Side chains at the interface of a minibinder and a DUF1795 protein

The starting design is a helical minibinder of 80 residues, modelled against a DUF1795 domain-containing protein from Flavobacterium. All structures and outcomes here come from prediction, and none rests on a measured affinity.

Target sequence: MVQRLIMKRGFQLLLFLLVVTSMQSQSYLDEYDQLFVKEAKIINYHRPDNYFYIRPVSSYFEIYPTIQQSQCNISMINGDNQIMITVAMIPYPKGNTRAQKYLIATEDLNRPHEKWLSSEMDTRLSKLIYIDAPHIKKMNANRGYLYNLKVRKNLYLGIYPRCKKLIVYKDNVGRVEILFFYKYGQDDIVKQEIEKTWGMLKFK

Starting design: MSVEENMLFQVILTLGKRMTPEQKEKFSKKLIKFMKKKGVEEEDIPEKIEVNDEYLYLLTRIFEDDPEEIAEIAYDTAME

Computed backbone of the complex, before any changes:
């Protein structure tokens, strides 16, 4: 039983890695990076050291669907600890349609809605952390938030049971949502990776 | 999904969350009409659409060039 469980777990990990690595070369995945930078326009971005791109994942449906979610624009995995980072850029509405004008007039789009935070935050694992002034200044932003997300049991074949969400806002410019997916036992490691990668994004 | 589509998707999601159950039903009917207008096969069009985050996401993926129209339909429905 133990050897069969170990073999099954190892086979699932190998299969996941083969799918991720065999789908695209790193040079082709680097083109996704350039497309993201071109489309984002309002940020400077560079891939952190020892992270390797994978096909952008859009698994936000597997996080609680009652929370505001955005599509992932880029995804990458650390070569040593296999922590996965996903990044989504959400620009502030231009106000060129009635729907956009309405939201600008009636919502505070420069900070998270309280009901949104309360629905997606995993309060068993974290409280809401407000990002300090030095780190916000490094990103040329106005405010930021860090907390653990509730994660559905089967997300990414169960490989990543935990996720920290970093959200950074610049007033009337937009927000960036950065997800750090990690395994049981990696709580200290993920904090170190967040700190190491703090400068990967900066608002223009 | 493009960076611009992220913003439009959030607009659609926010409006959908403001809808009453009655408004969601009206929105579903308008979305069915929109699908027919875009040439979606009758077999692929449900008789009733559940207005939830997953379905709204799928709509924005299927109609990448039309998310502004979906947002306007959502706005009209939410304001009535």
């Amino acid at each position: 039983m133990v050897q069969r469980l170990i073999m099954k777990r190892g086979f699932q990990l190998l299969l996941f890695l083969l799918v991720v690595t065999s789908m695209q070369s790193q040079s082709y995945l680097d083109e996704y990076d350039q497309l993201f930078v071109k489309e984002a326009k309002i940020i400077n971005y560079h891939r952190p050291d020892n992270y390797f791109y994978i096909r952008p994942v859009s698994s936000y449906f597997e996080i609680y669907p009652t929370i505001q979610q955005s599509q992932c624009n880029i995804s990458m995995i650390n070569g040593d600890n296999q922590i996965m980072i996903t990044v989504a850029m959400i620009p502030y509405p231009k106000g060129n349609t009635r729907a956009q004008k309405y939201l600008i007039a009636t919502e505070d789009l420069n900070r998270p809605h309280e009901k949104w935070l309360s629905s997606e935050m995993d309060t068993r694992l974290s409280k809401l952390i407000y990002i300090d002034a030095p780190h916000i200044k490094k990103m040329n932003a106005n405010r930021g938030y860090l907390y653990n997300l509730k994660v559905r049991k089967n997300l990414y074949l169960g490989i990543y049971p935990r996720c920290k969400k970093l959200i950074v806002y610049k007033d009337n410019v937009g927000r960036v949502e950065i997800l750090f997916f990690y395994k049981y036992g990696q709580d200290d490691i993920v904090k170190q990776e967040i700190e190491k990668t703090w400068g990967m994004l900066k608002f223009k | 999904m493009s960076v611009e589509e992220n913003m439009l998707f959030q607009v659609i999601l926010t409006l959908g969350k403001r809808m009453t159950p009655e408004q969601k039903e009206k929105f579903s009917k308008k979305l069915i009409k929109f699908m027919k207008k875009k040439g979606v096969e009758e077999e692929d069009i449900p008789e009733k659409i559940e207005v939830n985050d997953e379905y709204l996401y799928l709509l924005t993926r299927i109609f990448e060039d039309d998310p502004e129209e979906i947002a306007e339909i959502a706005y009209d429905t939410a304001m009535e």

The binder's first helix runs along the target, with V3 against target M89 and P91, N6 hydrogen-bonded to target N73, and R18 paired with target E107. Its fourth helix meets the target helix bearing R98, A99 and Y102, while its third lies against target F61. Each step makes one or two replacements in the binder and is compared with the reference, the best design so far.

Step 1 makes the replacements D53S and Y57I in the third helix. D53 only grazes the target, whereas Y57 hydrogen-bonds to target S58 and rests against F61 and Q71. The variant scores level with the reference, which stays in place. S53 has no lasting contact and I57 lies against target Y60, so the tyrosine's hydrogen bond appears dispensable.

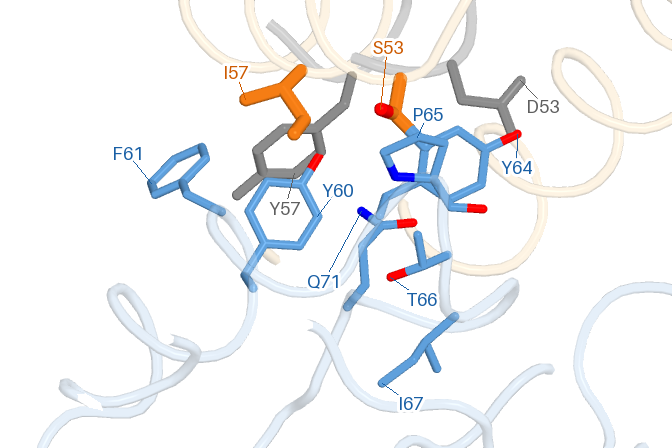
Y57I and D53S near target Y60, F61 and Q71, with old side chains in gray, new ones in orange and target residues in blue. Throughout, dashed lines are the polar contacts of just the one model drawn; a bond that most other predictions lack is treated as absent in the text.

Step 2 tries V11M, at a first-helix valine that sits against target A99 and L103. The variant is predicted to bind worse. Its placement is too uncertain for contacts to be read, but a plausible inference is that this nonpolar patch has room for compact valine and less for a long methionine.

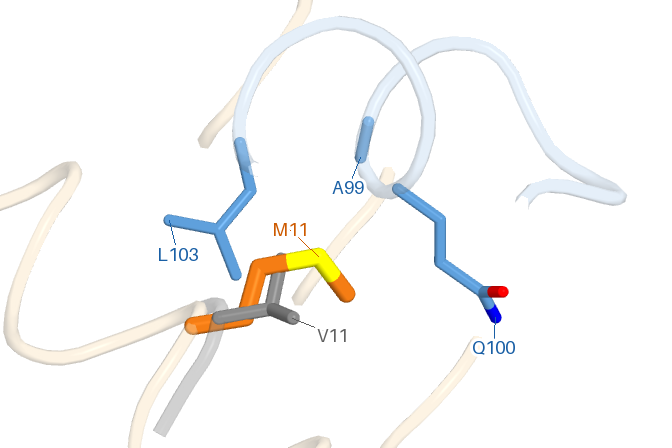
V11M beside target A99, Q100 and L103.

Step 3 combines M1R and E72K. M1 touches target Q71 and bonds through its backbone to N73. Binder E72 forms a salt bridge with target R98 and hydrogen-bonds to the backbone of R98 and A99. The pair comes out behind in the prediction, with no reliable binding geometry. A carboxylate suits the free backbone NH groups at the start of a helix, and lysine would lose that match while facing a positive arginine. M1R may share the blame.

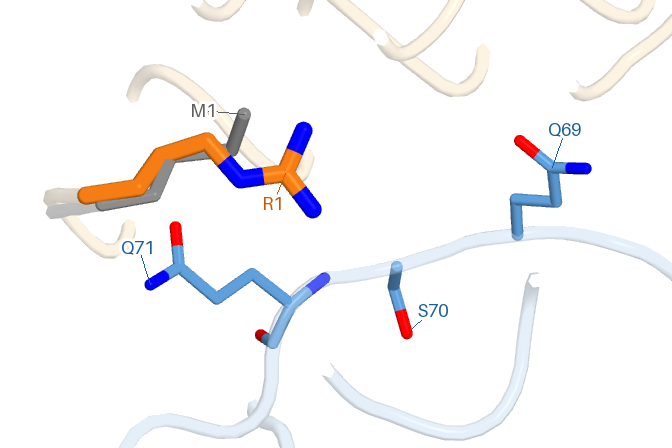
M1R near target Q69, S70 and Q71.

In step 4 the replacements are T14S and D53V. T14 leans on target L103 and E107, while D53 brushes target F61, T66 and I67. Predicted binding is essentially unchanged, and neither is kept. S14 still reaches L103 and V53 remains at the fringe, which suggests that little depends on the threonine's methyl group or the aspartate's charge.

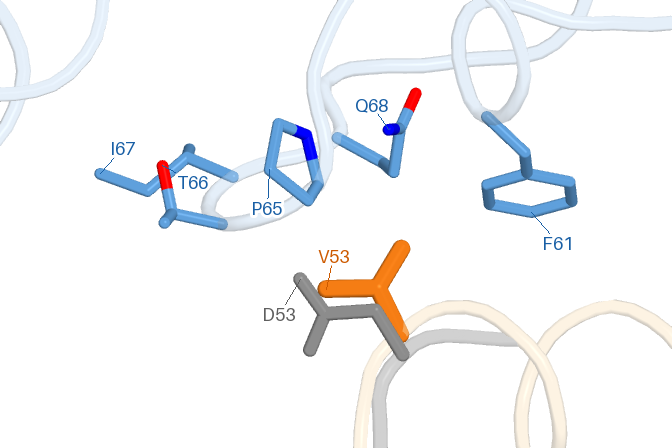
D53V near target F61, T66 and Q68.

Step 5 pairs R18E with Y57R. R18 lies against target Y102, hydrogen-bonds to it and forms a salt bridge with E107; Y57 contacts target S58, F61 and Q71. The variant scores about even with the reference and is set aside. The binder shifts, with E18 close to the like charge of E107 but hydrogen-bonded to target H113, and R57 paired with target E62. These gains may offset the lost salt bridge.

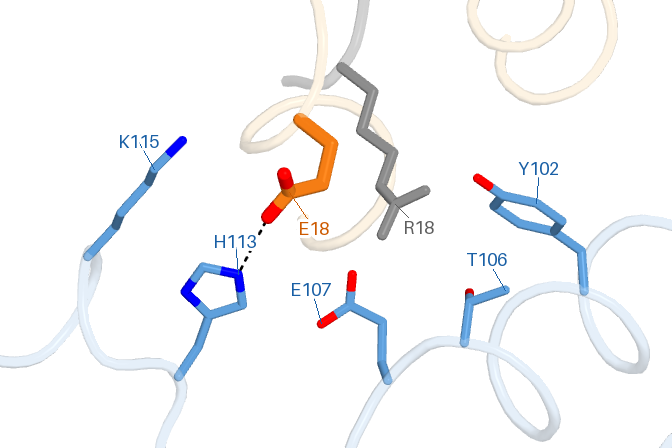
R18E among target Y102, E107 and H113.

Step 6 makes N6Q and R18K. N6 nestles against target Q71 and I90 and hydrogen-bonds to N73 and the backbone of M89, while R18 engages target Y102 and E107. Together the replacements are predicted to weaken binding. K18 preserves the salt bridge, but Q6 retains only the bond to N73. Glutamine's extra methylene may carry its amide out of register, although this step alone cannot separate the two changes.

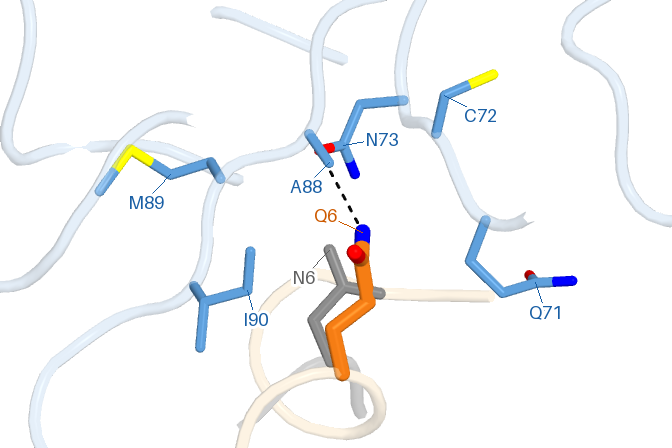
N6Q beside target Q71, N73, M89 and I90.

Step 7 tests M7W with E72N. M7 fits against target P91, P93 and Q100, and E72 holds target R98 and A99. This variant scores far below the reference, and the model cannot place it with confidence. A rigid indole may not fit where flexible methionine does, and asparagine lacks the charge to pair with R98. Either or both could be responsible.

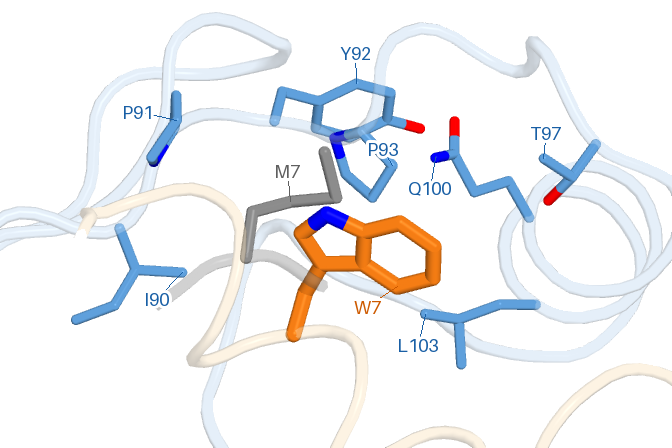
M7W among target P91, P93 and Q100.

Step 8 introduces A71R in the fourth helix, where the alanine only just reaches target A99. The design comes out far behind in the prediction and has no dependable pose. The likely cause is crowding, perhaps with repulsion from target R98. A residue that makes little contact may still need to be small.

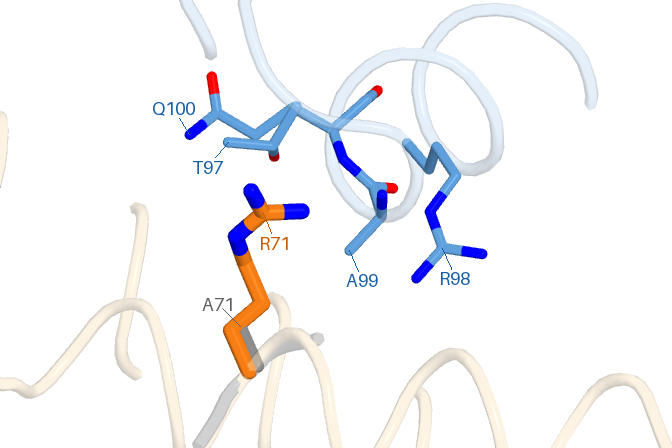
A71R near target T97, R98 and A99, with the variant laid onto the earlier design's pose.

Step 9 brings in L13K and P67L. L13 skims target Q69, and P67, in the fourth helix, has no persistent target contact. The variant is predicted to bind better and becomes the reference, carrying both replacements forward. Neither new side chain gains a contact, though binder Q10 now meets target I90 and binder E72 bonds to target T97, while packing against target F61 is lost. The contacts offer no clear explanation. Removing a proline may steady the helix, but the effect is not isolated.

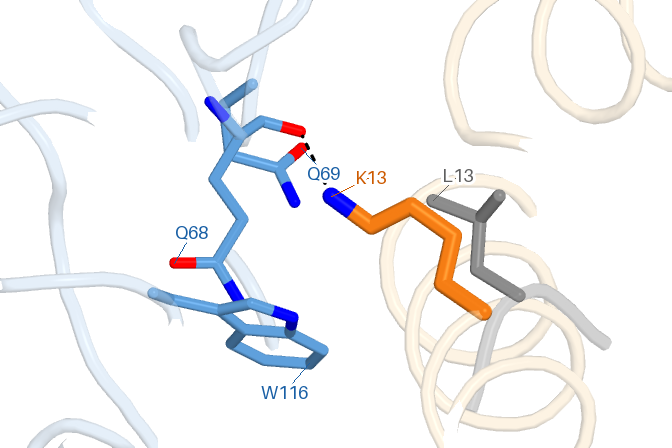
L13K near target Q68, Q69 and W116.

Step 10 applies N6S and K13M. N6 bonds to target N73 and the M89 backbone and touches I90, whereas K13 has only a glancing contact with target Q69. Predicted binding is much worse, and no trustworthy pose emerges. Serine is probably too short to span the asparagine's partners, though K13M may also contribute.

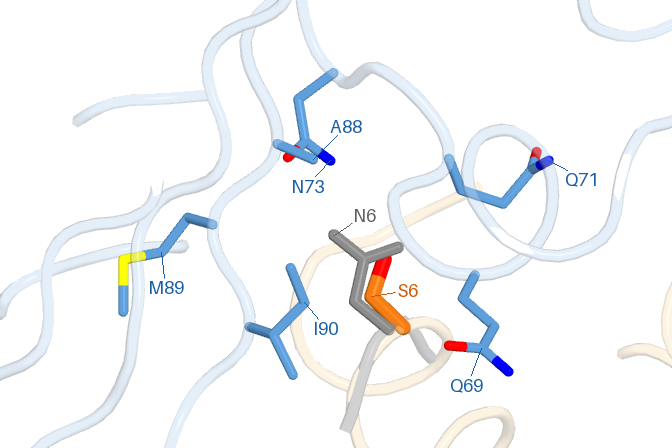
N6S beside target N73, M89 and I90.

Step 11 makes R18K on its own. In the reference, R18 hydrogen-bonds to target Y102 and T106 and pairs with E107. The variant scores above the reference and takes its place. K18 gives up those hydrogen bonds but keeps the salt bridge and the packing against Y102, and binder N6 gains a bond to the backbone of target Q71. Lysine may let the helix settle more favorably. This also points to N6Q as the liability in step 6, although the background differs.

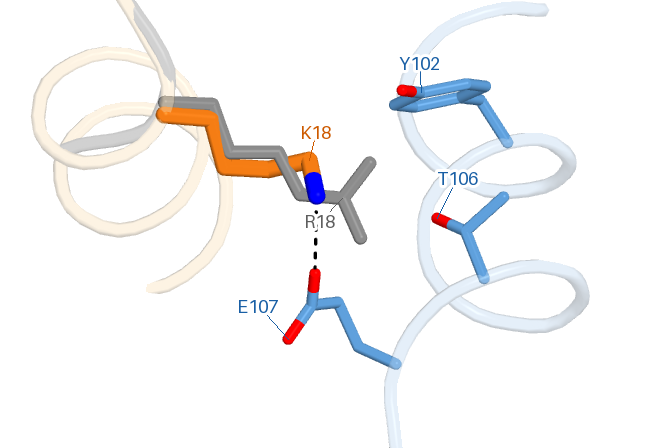
R18K beside target Y102, T106 and E107.

Step 12 joins V3F and E68R. V3 sits against target E39, M89 and P91, while binder E68 lightly touches target N96, T97 and Q100. The pair is predicted to weaken binding. F3 reaches further, adding target L35, F36 and N73, and R68 makes no regular contact. The ring may be too bulky, or arginine may be unwelcome near target R98; a wider footprint does not guarantee a better prediction.

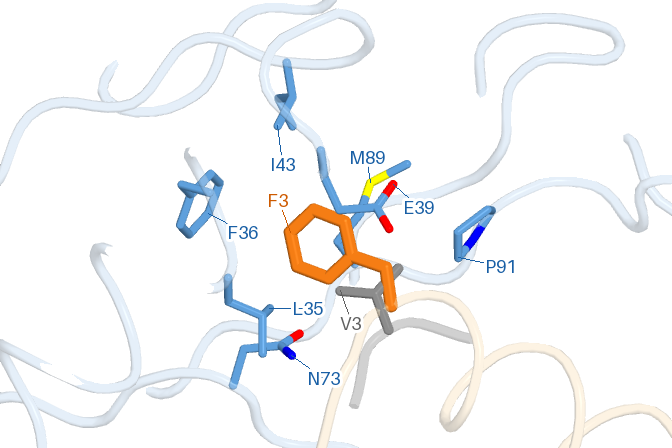
V3F among target L35, F36, E39, M89 and P91.

Step 13 is the single replacement N6I. The asparagine now hydrogen-bonds to target N73 and to the backbones of Q71 and M89. The variant scores far below the reference. I6 touches target Q71 and C72, but its hydrocarbon side chain makes none of those bonds, probably leaving polar target groups without partners.

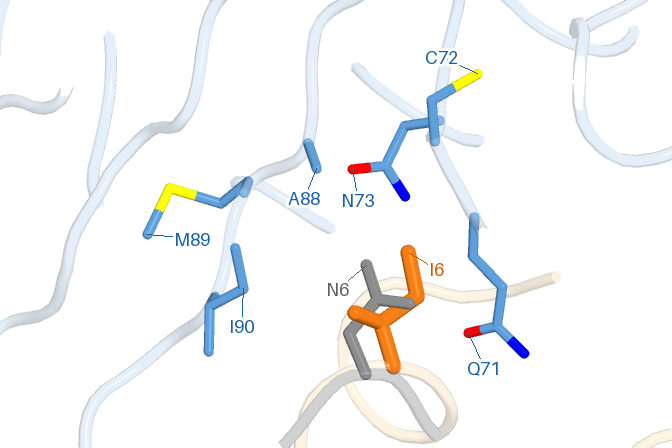
N6I beside target Q71, C72, N73 and M89.

Step 14 tries N6R, at the same junction of target Q71, N73 and M89. It is predicted to bind far worse. R6 keeps a bond to the Q71 backbone but loses N73 and M89, and the binder moves, pulling its V3 off target M89. Being polar is apparently insufficient here, since length and shape also seem to matter.

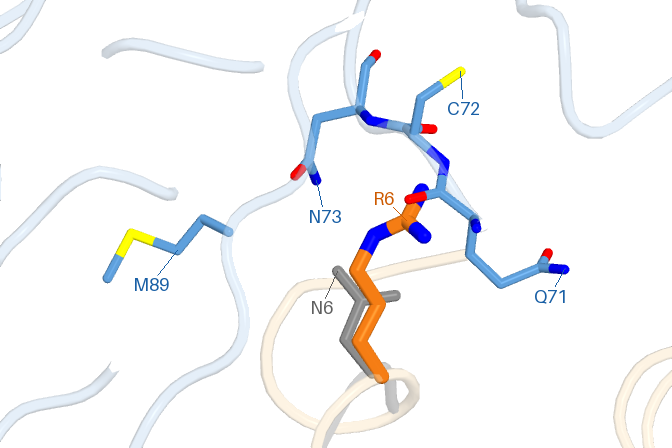
N6R near target Q71, N73 and M89, with the old binder laid onto the new pose.

Step 15 places S2K in the binder's opening loop, where serine brushes target E39 and N73. The prediction is a virtual tie, so the reference stands. K2 rests against E39 without forming a salt bridge, and such a contact near a chain end probably adds little.

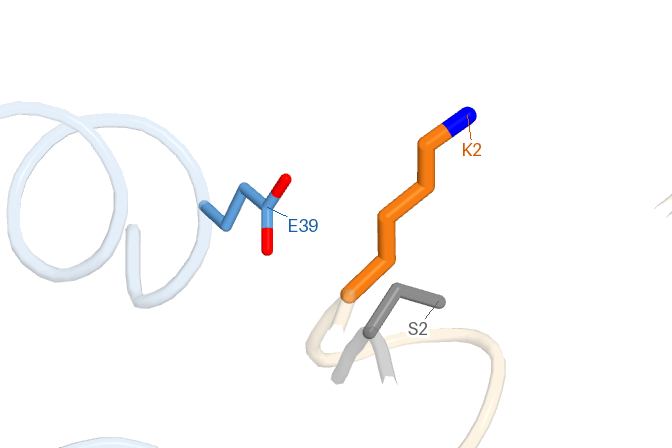
S2K beside target E39.

Step 16 combines E5A in the first helix with A78L in the fourth. Neither original residue contacts the target consistently. The variant comes out ahead in the prediction and becomes the reference. A5 just reaches target Q71, L78 packs against target Y102, and a shift in pose lets binder R61 form a salt bridge with target E62. Added nonpolar cover for the tyrosine ring is an attractive explanation, but removing the glutamate may help too.

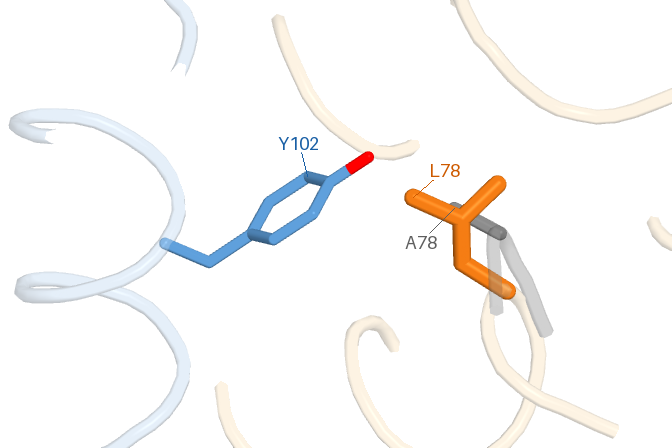
A78L beside target Y102.

Step 17 makes K18A, at the lysine that lies along target Y102 and pairs with E107. The replacement is predicted to weaken binding. A18 has no stable contact, and as the binder shifts, its R61 loses target E62. Position 18 seems to need a side chain long and polar enough to find a partner, as even glutamate does in step 5.

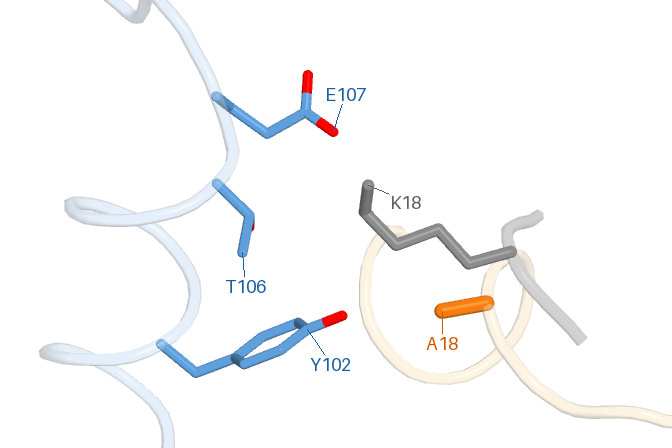
K18A near target Y102, T106 and E107.

Step 18 shortens two side chains with Q10N and E72D. Q10 touches target I90 and bonds to R175, while E72 engages target T97, R98 and A99. The variant scores on a par with the reference and is not adopted. Despite a shift in pose, N10 keeps both partners, and D72 keeps the salt bridge and backbone bonds, though not the bond to T97. Preserving the amide and the carboxylate probably accounts for the tolerance.

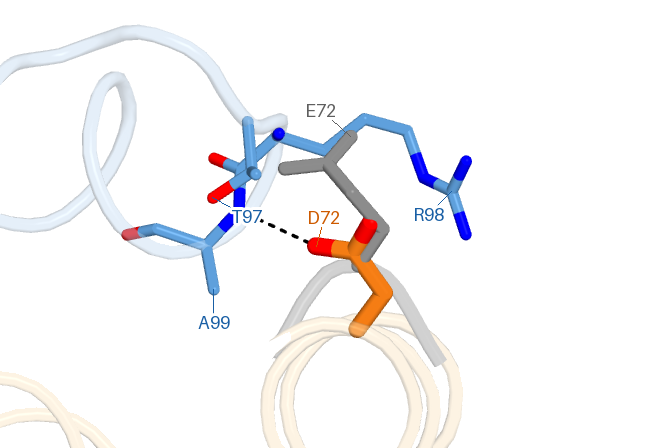
E72D beside target T97, R98 and A99.

The best design in the series is the reference from step 16, carrying E5A, L13K, R18K, P67L and A78L. It scores far above the starting design, and its interface is predicted with confidence.

Final design: MSVEANMLFQVIKTLGKKMTPEQKEKFSKKLIKFMKKKGVEEEDIPEKIEVNDEYLYLLTRIFEDDLEEIAEIAYDTLME

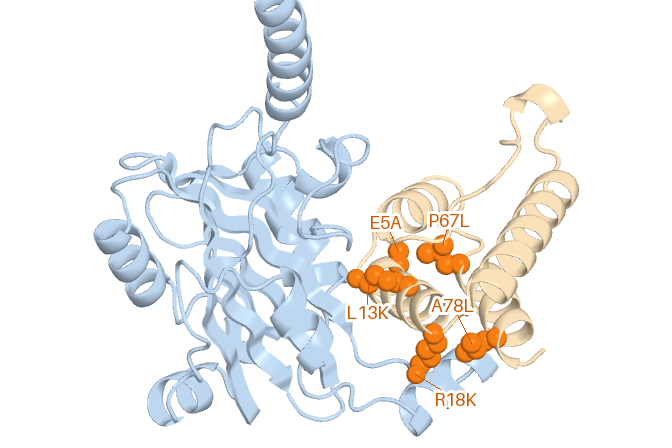
The whole final complex, with the target in pale blue, the binder in pale orange and side chains that differ from the start as orange spheres.

The predictions favor a binder that holds this target mainly through its first and fourth helices. The clearest preference is for asparagine at position 6, whose short amide links target N73 with the backbones of Q71 and M89. Around it, the favored design keeps moderately sized nonpolar residues, with V3 and M7 against target P91 and V11 against target A99 and L103. Either glutamine or asparagine serves at position 10, and lysine does best at 18, facing target Y102 and E107.

On the fourth helix, the predictions favor a small residue at 71 and an acid at 72, which joins binder D76 in pairing with target R98. Binder Y75, L78 and M79 gather around target Y102. The support for L78 comes jointly with A5, just as that for L67 comes with K13. Binder positions 2, 53 and 57 appear tolerant. The changes to avoid are replacing N6, putting a long side chain at 11 or 71, and trimming 18 to alanine. On the less certain evidence of paired replacements, the predictions also disfavor aromatic bulk at 3 or 7 and loss of the negative charge at 72.